Designing a minibinder for an FAD-binding FR-type domain

The binder covers a stretch of exposed strands, flanked by loops and helices, on an FAD-binding FR-type domain-containing protein from unclassified Chloroflexota. This surface offers backbone for hydrogen bonding and a mix of hydrophobic and charged side chains. All structures and outcomes here are computed, and none has been tested experimentally.

Target sequence: MFVEGEAGAPPRIVQRPYSVASPPAVAGSDGYEMYVRLVEGGLFTPLLWRLPLGHRMRMIGPKGKFTLEPDDDRTHLYISSGTGNAPFVAMMRQLLVDGAPRRTIFLNGVSYERDLGYRELIEGWERDGGYPVTFIPTVSRPTAPENEGWTGRTGRVESIVAPVLDELSLTPADTIAYICGNPDMIIAAEETLLARGFREEQVKKELYWPKGKEPGGPGGTE

Starting binder, 63 residues: MPRFSFVRRRRRRNDDDDEYDVVIVGVERNDDHMILRVPLDDDDDDDDYVVVQPGNMVTLIID

Co-folded model of the target and the binder:
């Protein structure tokens, strides 16, 4: 348990990794864009929430091998939980900058409707008709008061992978999958894809959080 | 159509990873979500380039 601002205590170093949501073309002029969910009981985000514009901090990176495969014109299936859709926003933005959009499917699972990050942006891509984007959000707590009025899909995102493959006629021959979010979701989504004939090399994965800190859960998960 | 990117060459600051001093330059938020923007502060002073790939991660550090 860490508390920011305790009188008389030495400061503690806190850190947290985030995916970059901005495409490479803008990073040098506008810096890195990150999508952050406040975790009220967390160690990092309550401190971050209090920091003003102009505050100095340290950063490590950019790094990682979870990146858009070059020159892959297959349908891009993006499977995410919570804030795990941030890298897919970056990937889609890059494809658009390159003038090379793909049929792109965003499957995003969250506990509550308000947690659907970049919702207006992705819905805009879907609505504009110039982008072959399908957005399929799902909420895992459909009876929660926070989801009153929700008429979309329900259940954890991994539970809708197989139905979506069938409904959209996605096959291993024409699809590359990227999965980002909590570990249990990633394991289950990958198992579903492999059972449908996807090969390991066409299923890309990035774990966000240690098991038990899943996005879309109450009480401090992302 | 020509394509342009600012490519920043990576510069090692230590044996494990590159580390930078950065500044918060943009915040868009509601009650429980934030879009945070930070520049690569110290790399702007060098000829080094850092190639950012879509999907890359950074680690933010608060002292």
């Amino acid at each position: 348990m860490f508390v920011e601002g305790e009188a008389g205590a030495p400061p503690r170093i806190v850190q947290r990794p985030y995916s970059v949501a901005s495409p490479p073309a803008v990073a040098g002029s506008d810096g890195y864009e990150m999508y952050v969910r406040l975790v009220e009981g967390g160690l990092f985000t309550p401190l971050l929430w209090r920091l003003p514009l102009g505050h100095r901090m340290r950063m490590i990176g950019p790094k990682g091998k979870f990146t858009l495969e070059p020159d892959d014109d297959r349908t891009h299936l993006y499977i995410s939980s919570g804030t795990g859709n941030a890298p897919f926003v970056a990937m889609m933005r890059q494809l658009l900058v390159d003038g090379a959009p793909r049929r792109t499917i965003f499957l995003n699972g969250v506990s509550y409707e308000r947690d659907l990050g970049y919702r207006e942006l992705i819905e805009g891509w879907e609505r504009d008709g110039g982008y072959p984007v399908t957005f399929i959000p799902t909420v895992s707590r459909p009876t929660a008061p926070e989801n009153e009025g929700w008429t979309g899909r329900t259940g954890r995102v991994e539970s809708i992978v197989a139905p979506v493959l069938d409904e959209l006629s996605l096959t291993p021959a024409d699809t590359i999958a990227y999965i980002c979010g909590n570990p249990d979701m990633i394991i289950a989504a990958e198992e579903t894809l492999l059972a449908r004939g996807f090969r390991e090399e066409q299923v890309k994965k990035e774990l966000y959080w240690p098991k038990g800190k899943e996005p879309g859960g109450p009480g401090g998960t992302e | 159509m020509p394509r342009f990117s600012f490519v920043r060459r990576r510069r090692r600051r230590n044996d494990d990873d590159d580390e930078y001093d950065v500044v918060i330059v943009g915040v868009e938020r509601n009650d429980d979500h934030m879009i945070l923007r930070v520049p690569l502060d110290d790399d702007d002073d060098d000829d080094d380039y850092v190639v950012v790939q879509p999907g890359n991660m950074v680690t933010l550090i608060i002292d």

Each trial makes replacements in the template, the best design so far, which changes only when a variant outperforms it. Replacements are always in the binder.

Trial 1 changes valine 38 to tyrosine and proline 54 to isoleucine, and is disfavored by the calculation. In the template, Val38 on the second strand lies against target Met34, while Pro54 in a loop meets target Leu68, Ala90, Met91 and Gln94. The variant cannot be placed reliably, so the cause stays open.

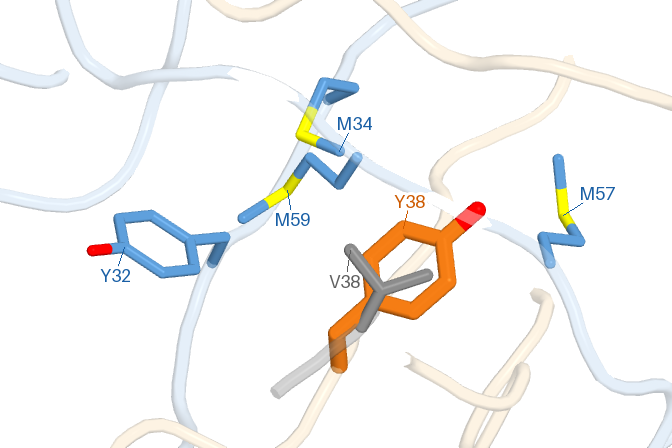
Valine 38 to tyrosine, with the old side chain gray, the new one orange, and target Tyr32, Met34, Met57 and Met59 blue. The close-ups each come from a single predicted structure, whose polar contacts are dashed; the text counts only contacts that most of the models share.

Trial 2 changes histidine 33 to serine, arginine 37 to proline and aspartate 63 to glycine. Predicted affinity falls. The old side chains hydrogen-bond to target Tyr35 and form salt bridges with target Glu33 and Arg58, respectively. No dependable pose emerges, but losing these groups and putting proline in a strand are plausible costs.

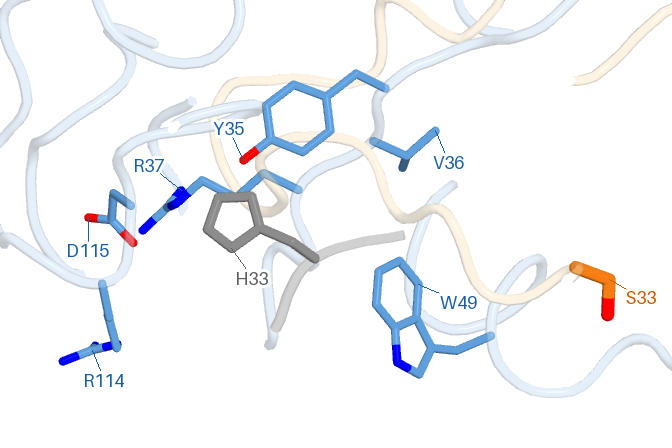
Histidine 33 to serine, overlaid on the template's pose near target Tyr35, Arg37 and Asp115.

In trial 3, aspartate 18 to valine and valine 50 to isoleucine are predicted to strengthen binding. Position 18 keeps its backbone hydrogen bond with target Gly61, and valine may suit this first strand better. Loop residue 50 shifts from target Pro62 to Met59 and gains a backbone hydrogen bond to target Tyr32. Both replacements join the template.

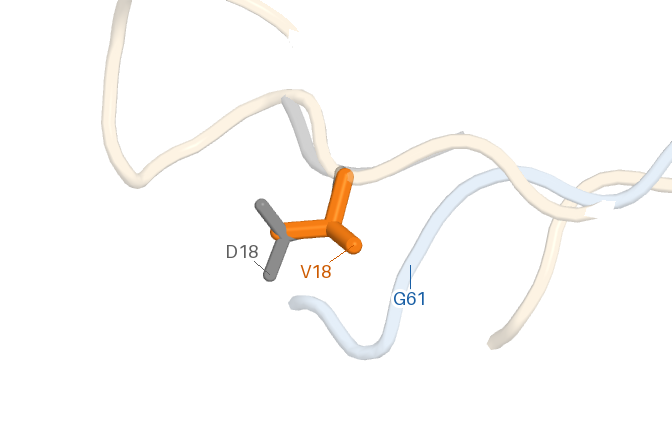
Aspartate 18 to valine beside target Gly61.

Trial 4, arginine 29 to serine with isoleucine 61 to tryptophan, is expected to hurt. Arg29 rests on target Trp49 and hydrogen-bonds to its backbone, whereas serine makes no lasting contact. On the third strand, Trp61 reaches target Ile13 and hydrogen-bonds to Gln15 but leaves Ile60. The losses apparently outweigh the gains.

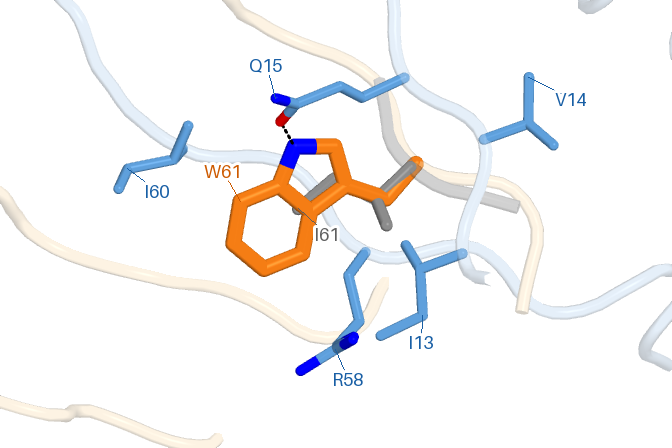
Isoleucine 61 to tryptophan among target Ile13, Gln15, Arg58 and Ile60.

Trial 5 changes arginine 37 to leucine and aspartate 63 to phenylalanine, which is predicted to weaken binding. Leucine still touches target Glu33, and the terminal phenylalanine lies against target Met57 and Arg58. Nonpolar contact seems a poor substitute for the lost salt bridges.

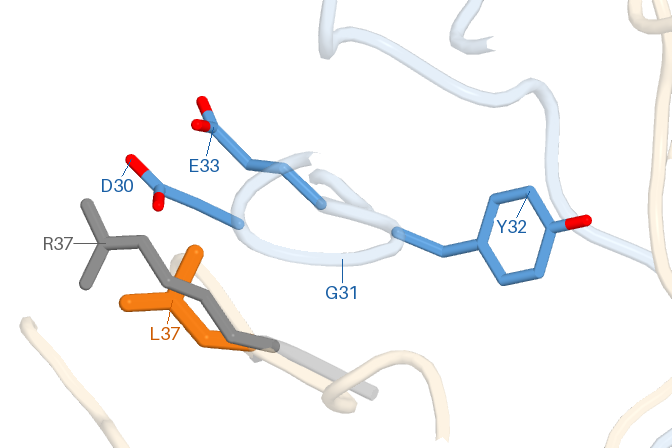
Arginine 37 to leucine near target Asp30 and Glu33.

With aspartate 32 to tryptophan and leucine 60 to methionine in trial 6, predicted affinity falls. Loop residue 32 trades its salt bridge with target Arg114 for simple contact. Residue 60 stays among target Tyr18, Met34, Phe44 and Met57 but loses Met59. Either change could be responsible.

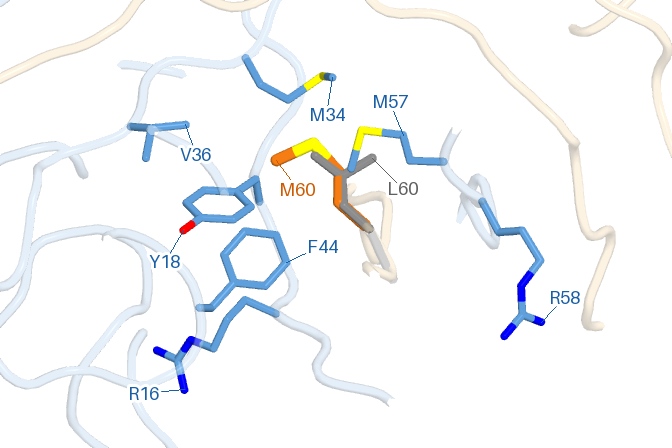
Leucine 60 to methionine among target Tyr18, Met34, Phe44 and Met57.

Trial 7 changes isoleucine 50 to tyrosine and proline 54 to lysine, and is predicted to be damaging. Residue 50 lets go of target Tyr32 and Met59. Residue 54 leaves the target helix bearing Met91 and only grazes the target loop around Pro62. Binder Val52 also loses contacts, suggesting that its whole loop is displaced.

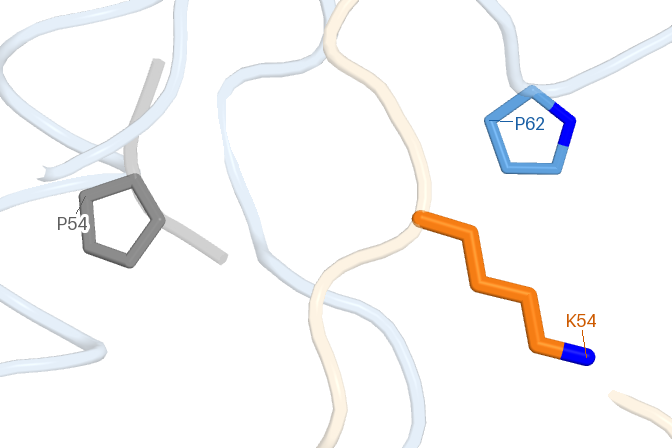
Proline 54 to lysine near target Pro62, with the old binder overlaid on the new pose.

Trial 8, valine 18 to isoleucine with valine 51 to isoleucine, leaves predicted affinity about unchanged. Residue 18 still bonds to target Gly61 through its backbone, and residue 51 still only brushes target Pro24, Tyr32 and Pro62. The added carbons find no new partner, and the template stays.

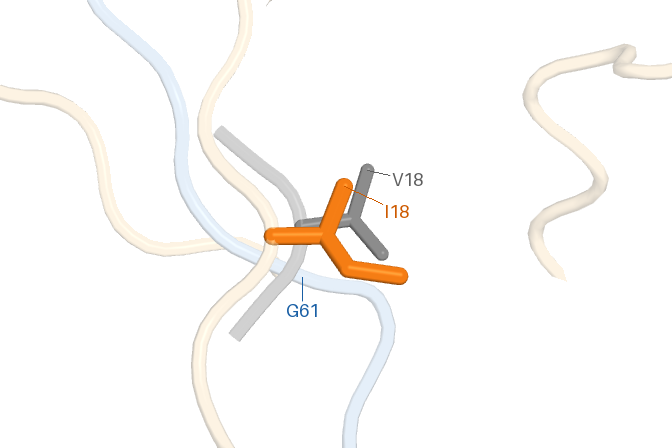
Valine 18 to isoleucine beside target Gly61.

Trial 9 changes arginine 29 to glutamine, asparagine 56 to arginine and isoleucine 61 to valine. The set is predicted to be tolerated, without benefit, and is not kept. In its loop, the new arginine adds contacts with target Lys63, Phe66 and Thr67. Gln29 loses the hydrogen bond to target Trp49, while Val61 keeps isoleucine's partners. Gains and losses may cancel.

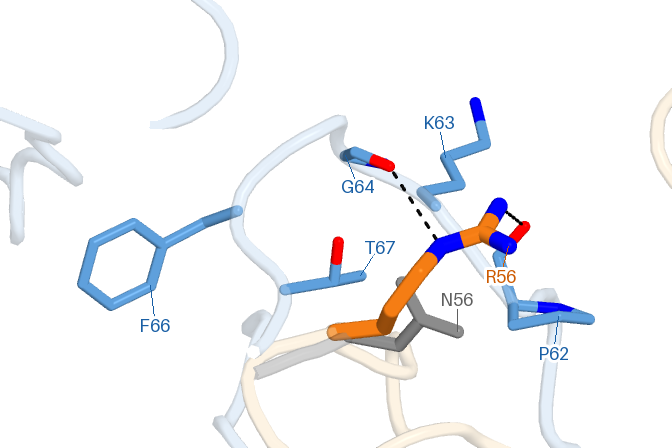
Asparagine 56 to arginine near target Pro62, Lys63, Gly64, Phe66 and Thr67.

Trial 10, glutamate 19 to tryptophan with valine 22 to tryptophan, is strongly disfavored by the calculation. Trp22 reaches target Tyr32, but residue 19 loses its salt bridge with target Arg58, and binder Val18 loses its backbone bond with target Gly61. The large rings may disturb the first strand's pairing.

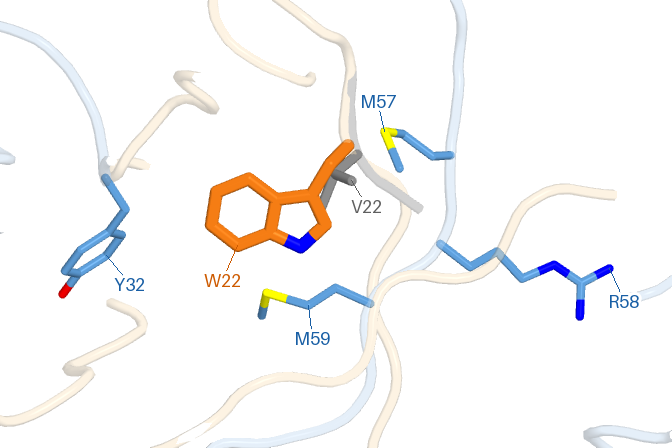
Valine 22 to tryptophan near target Tyr32, Met57 and Met59.

Trial 11 changes tyrosine 20 to valine and aspartate 32 to proline, and predicted affinity rises. Valine preserves the backbone bond and packing with target Met59. Proline keeps the backbone bond with target Leu38 and gives up the salt bridge with target Arg114, but removes a negative charge near target Asp115. It may also stiffen the loop, where binder Asp31 now hydrogen-bonds to target Trp49. Both replacements are carried forward.

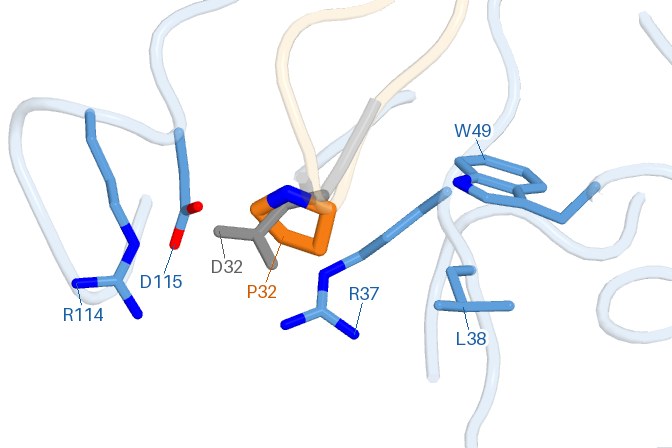
Aspartate 32 to proline near target Leu38, Trp49, Arg114 and Asp115.

In trial 12, aspartate 16 to glutamate and proline 32 to glutamate are expected to hurt. Loop residue 16 hardly meets the target in either form. Glu32 restores both the salt bridge with target Arg114 and the like charge near Asp115, and binder Asp31 loses its bond to target Trp49. This fits the idea that proline helps shape the loop.

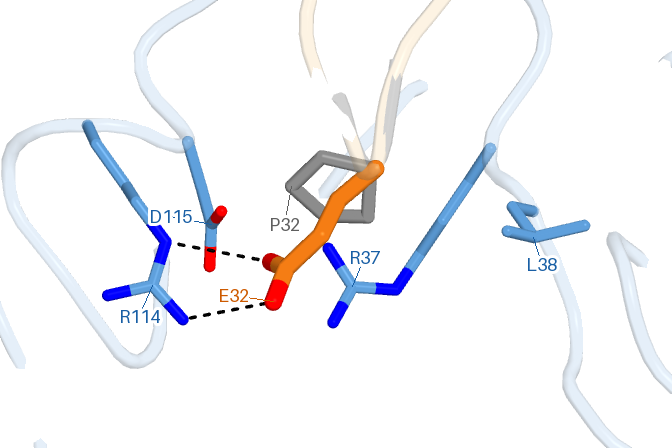
Proline 32 to glutamate near target Leu38, Arg114 and Asp115.

Trial 13 changes methionine 34 to threonine and leucine 60 to tyrosine. Predicted affinity falls sharply. On the second strand, the shorter threonine retains target Trp49 but no longer reaches Leu48. Tyrosine keeps leucine's partners, so any cost of its bulk or hydroxyl is not apparent from the contacts.

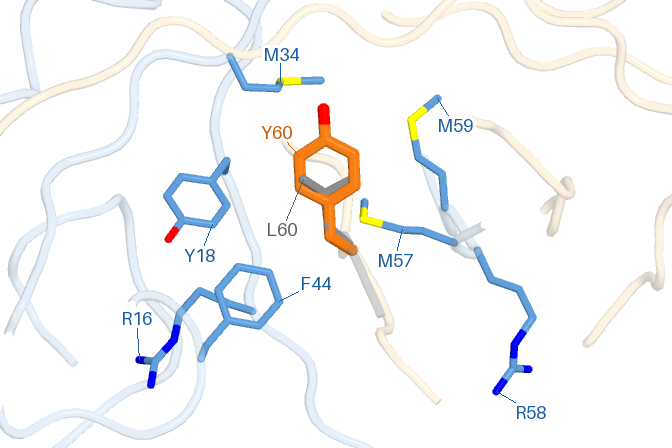
Leucine 60 to tyrosine among target Tyr18, Met34, Phe44, Met57 and Met59.

Trial 14, methionine 34 to phenylalanine with proline 54 to valine, is predicted to weaken binding greatly. The variant's position on the target is too uncertain to interpret. A rigid ring may fit poorly against target Leu48 and Trp49, or the binder loop beside target Met91 may depend on proline.

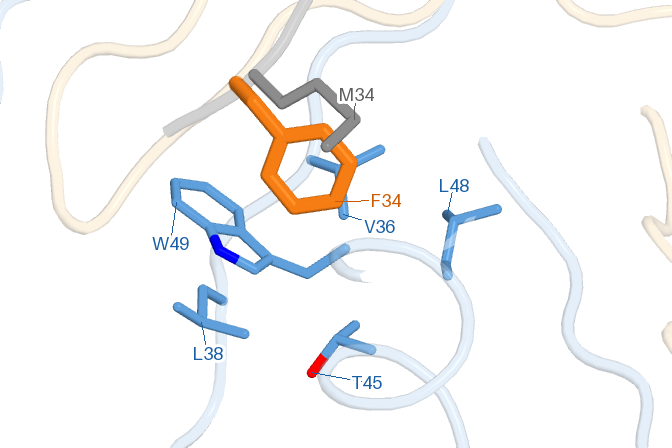
Methionine 34 to phenylalanine near target Val36, Leu48 and Trp49.

Trial 15 changes arginine 29 to lysine, proline 39 to arginine and isoleucine 61 to valine, and is predicted to be advantageous. Lys29 hydrogen-bonds to the backbone of target Trp49, which arginine in this template merely rests against. Arg39 meets target Asp30, where proline made little contact, and may suit both the strand and the nearby negative charge. Val61 keeps the same partners. No single replacement can be credited, and all three enter the template.

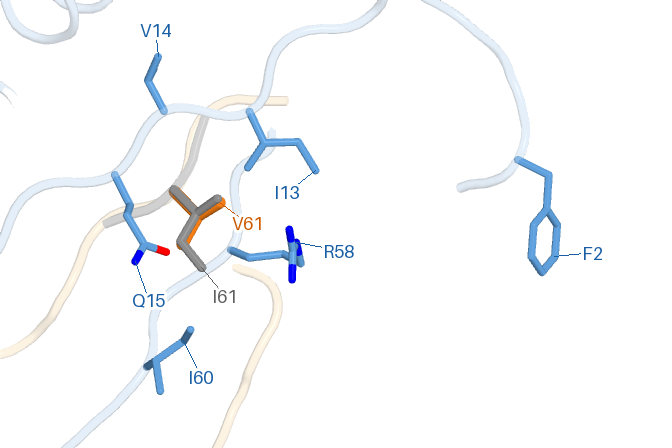
Isoleucine 61 to valine near target Gln15, Arg58 and Ile60.

In trial 16, phenylalanine 4 to tyrosine and aspartate 16 to glutamate are predicted to be neutral. Both sit in loops, with residue 4 making no stable target contact and residue 16 only skimming the target near Gly61. Neither is kept.

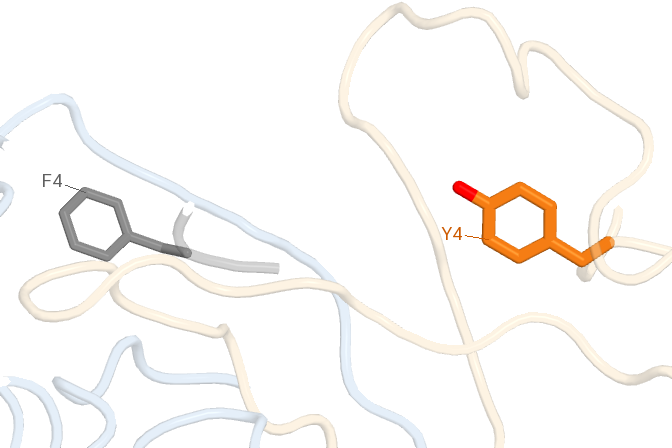
Phenylalanine 4 to tyrosine, with the old binder overlaid on the new pose and no target residue close enough to draw.

The best design is the template from trial 15, which the calculation favors far above the start. It carries Val18, Val20, Lys29, Pro32, Arg39, Ile50 and Val61.

Final binder: MPRFSFVRRRRRRNDDDVEVDVVIVGVEKNDPHMILRVRLDDDDDDDDYIVVQPGNMVTLVID

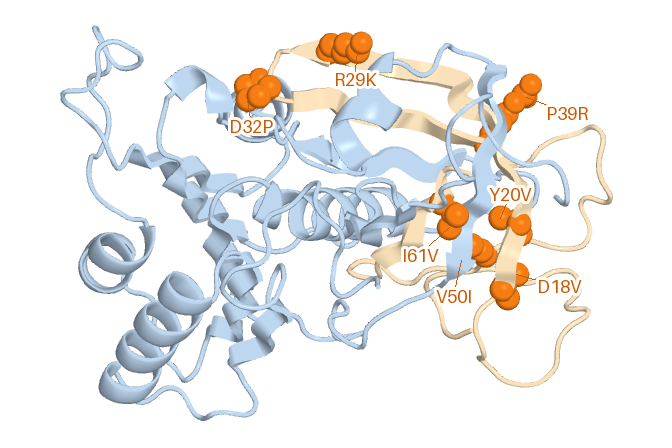
The final complex, with the target pale blue, the binder pale orange and side chains that differ from the start as orange spheres.

The predictions favor a binder whose three strands pair with the target's backbone and carry moderately sized hydrophobic side chains. Binder Val20, Val22 and Ile24 cover the region around target Met57 and Met59, binder Met34 lies against target Leu48 and Trp49, and binder Leu60 and Ile62 meet target Phe44. In the loops, the favored designs have proline at 32 and 54 and isoleucine at 50. They also match the target's polar groups, placing Glu19 and Asp63 by target Arg58, Arg37 and Arg39 by target Glu33 and Asp30, and Lys29 by the backbone of target Trp49.

Because replacements come in groups, advice on single positions is an inference. Conservative changes at binder positions 4, 16, 18 and 51 appear tolerated. The predictions argue against aromatic bulk at 19, 22, 34, 38, 50, 60 or 61, against shortening residue 34 or replacing the prolines at 32 and 54, and against giving up the salt bridges to target Glu33 and Arg58.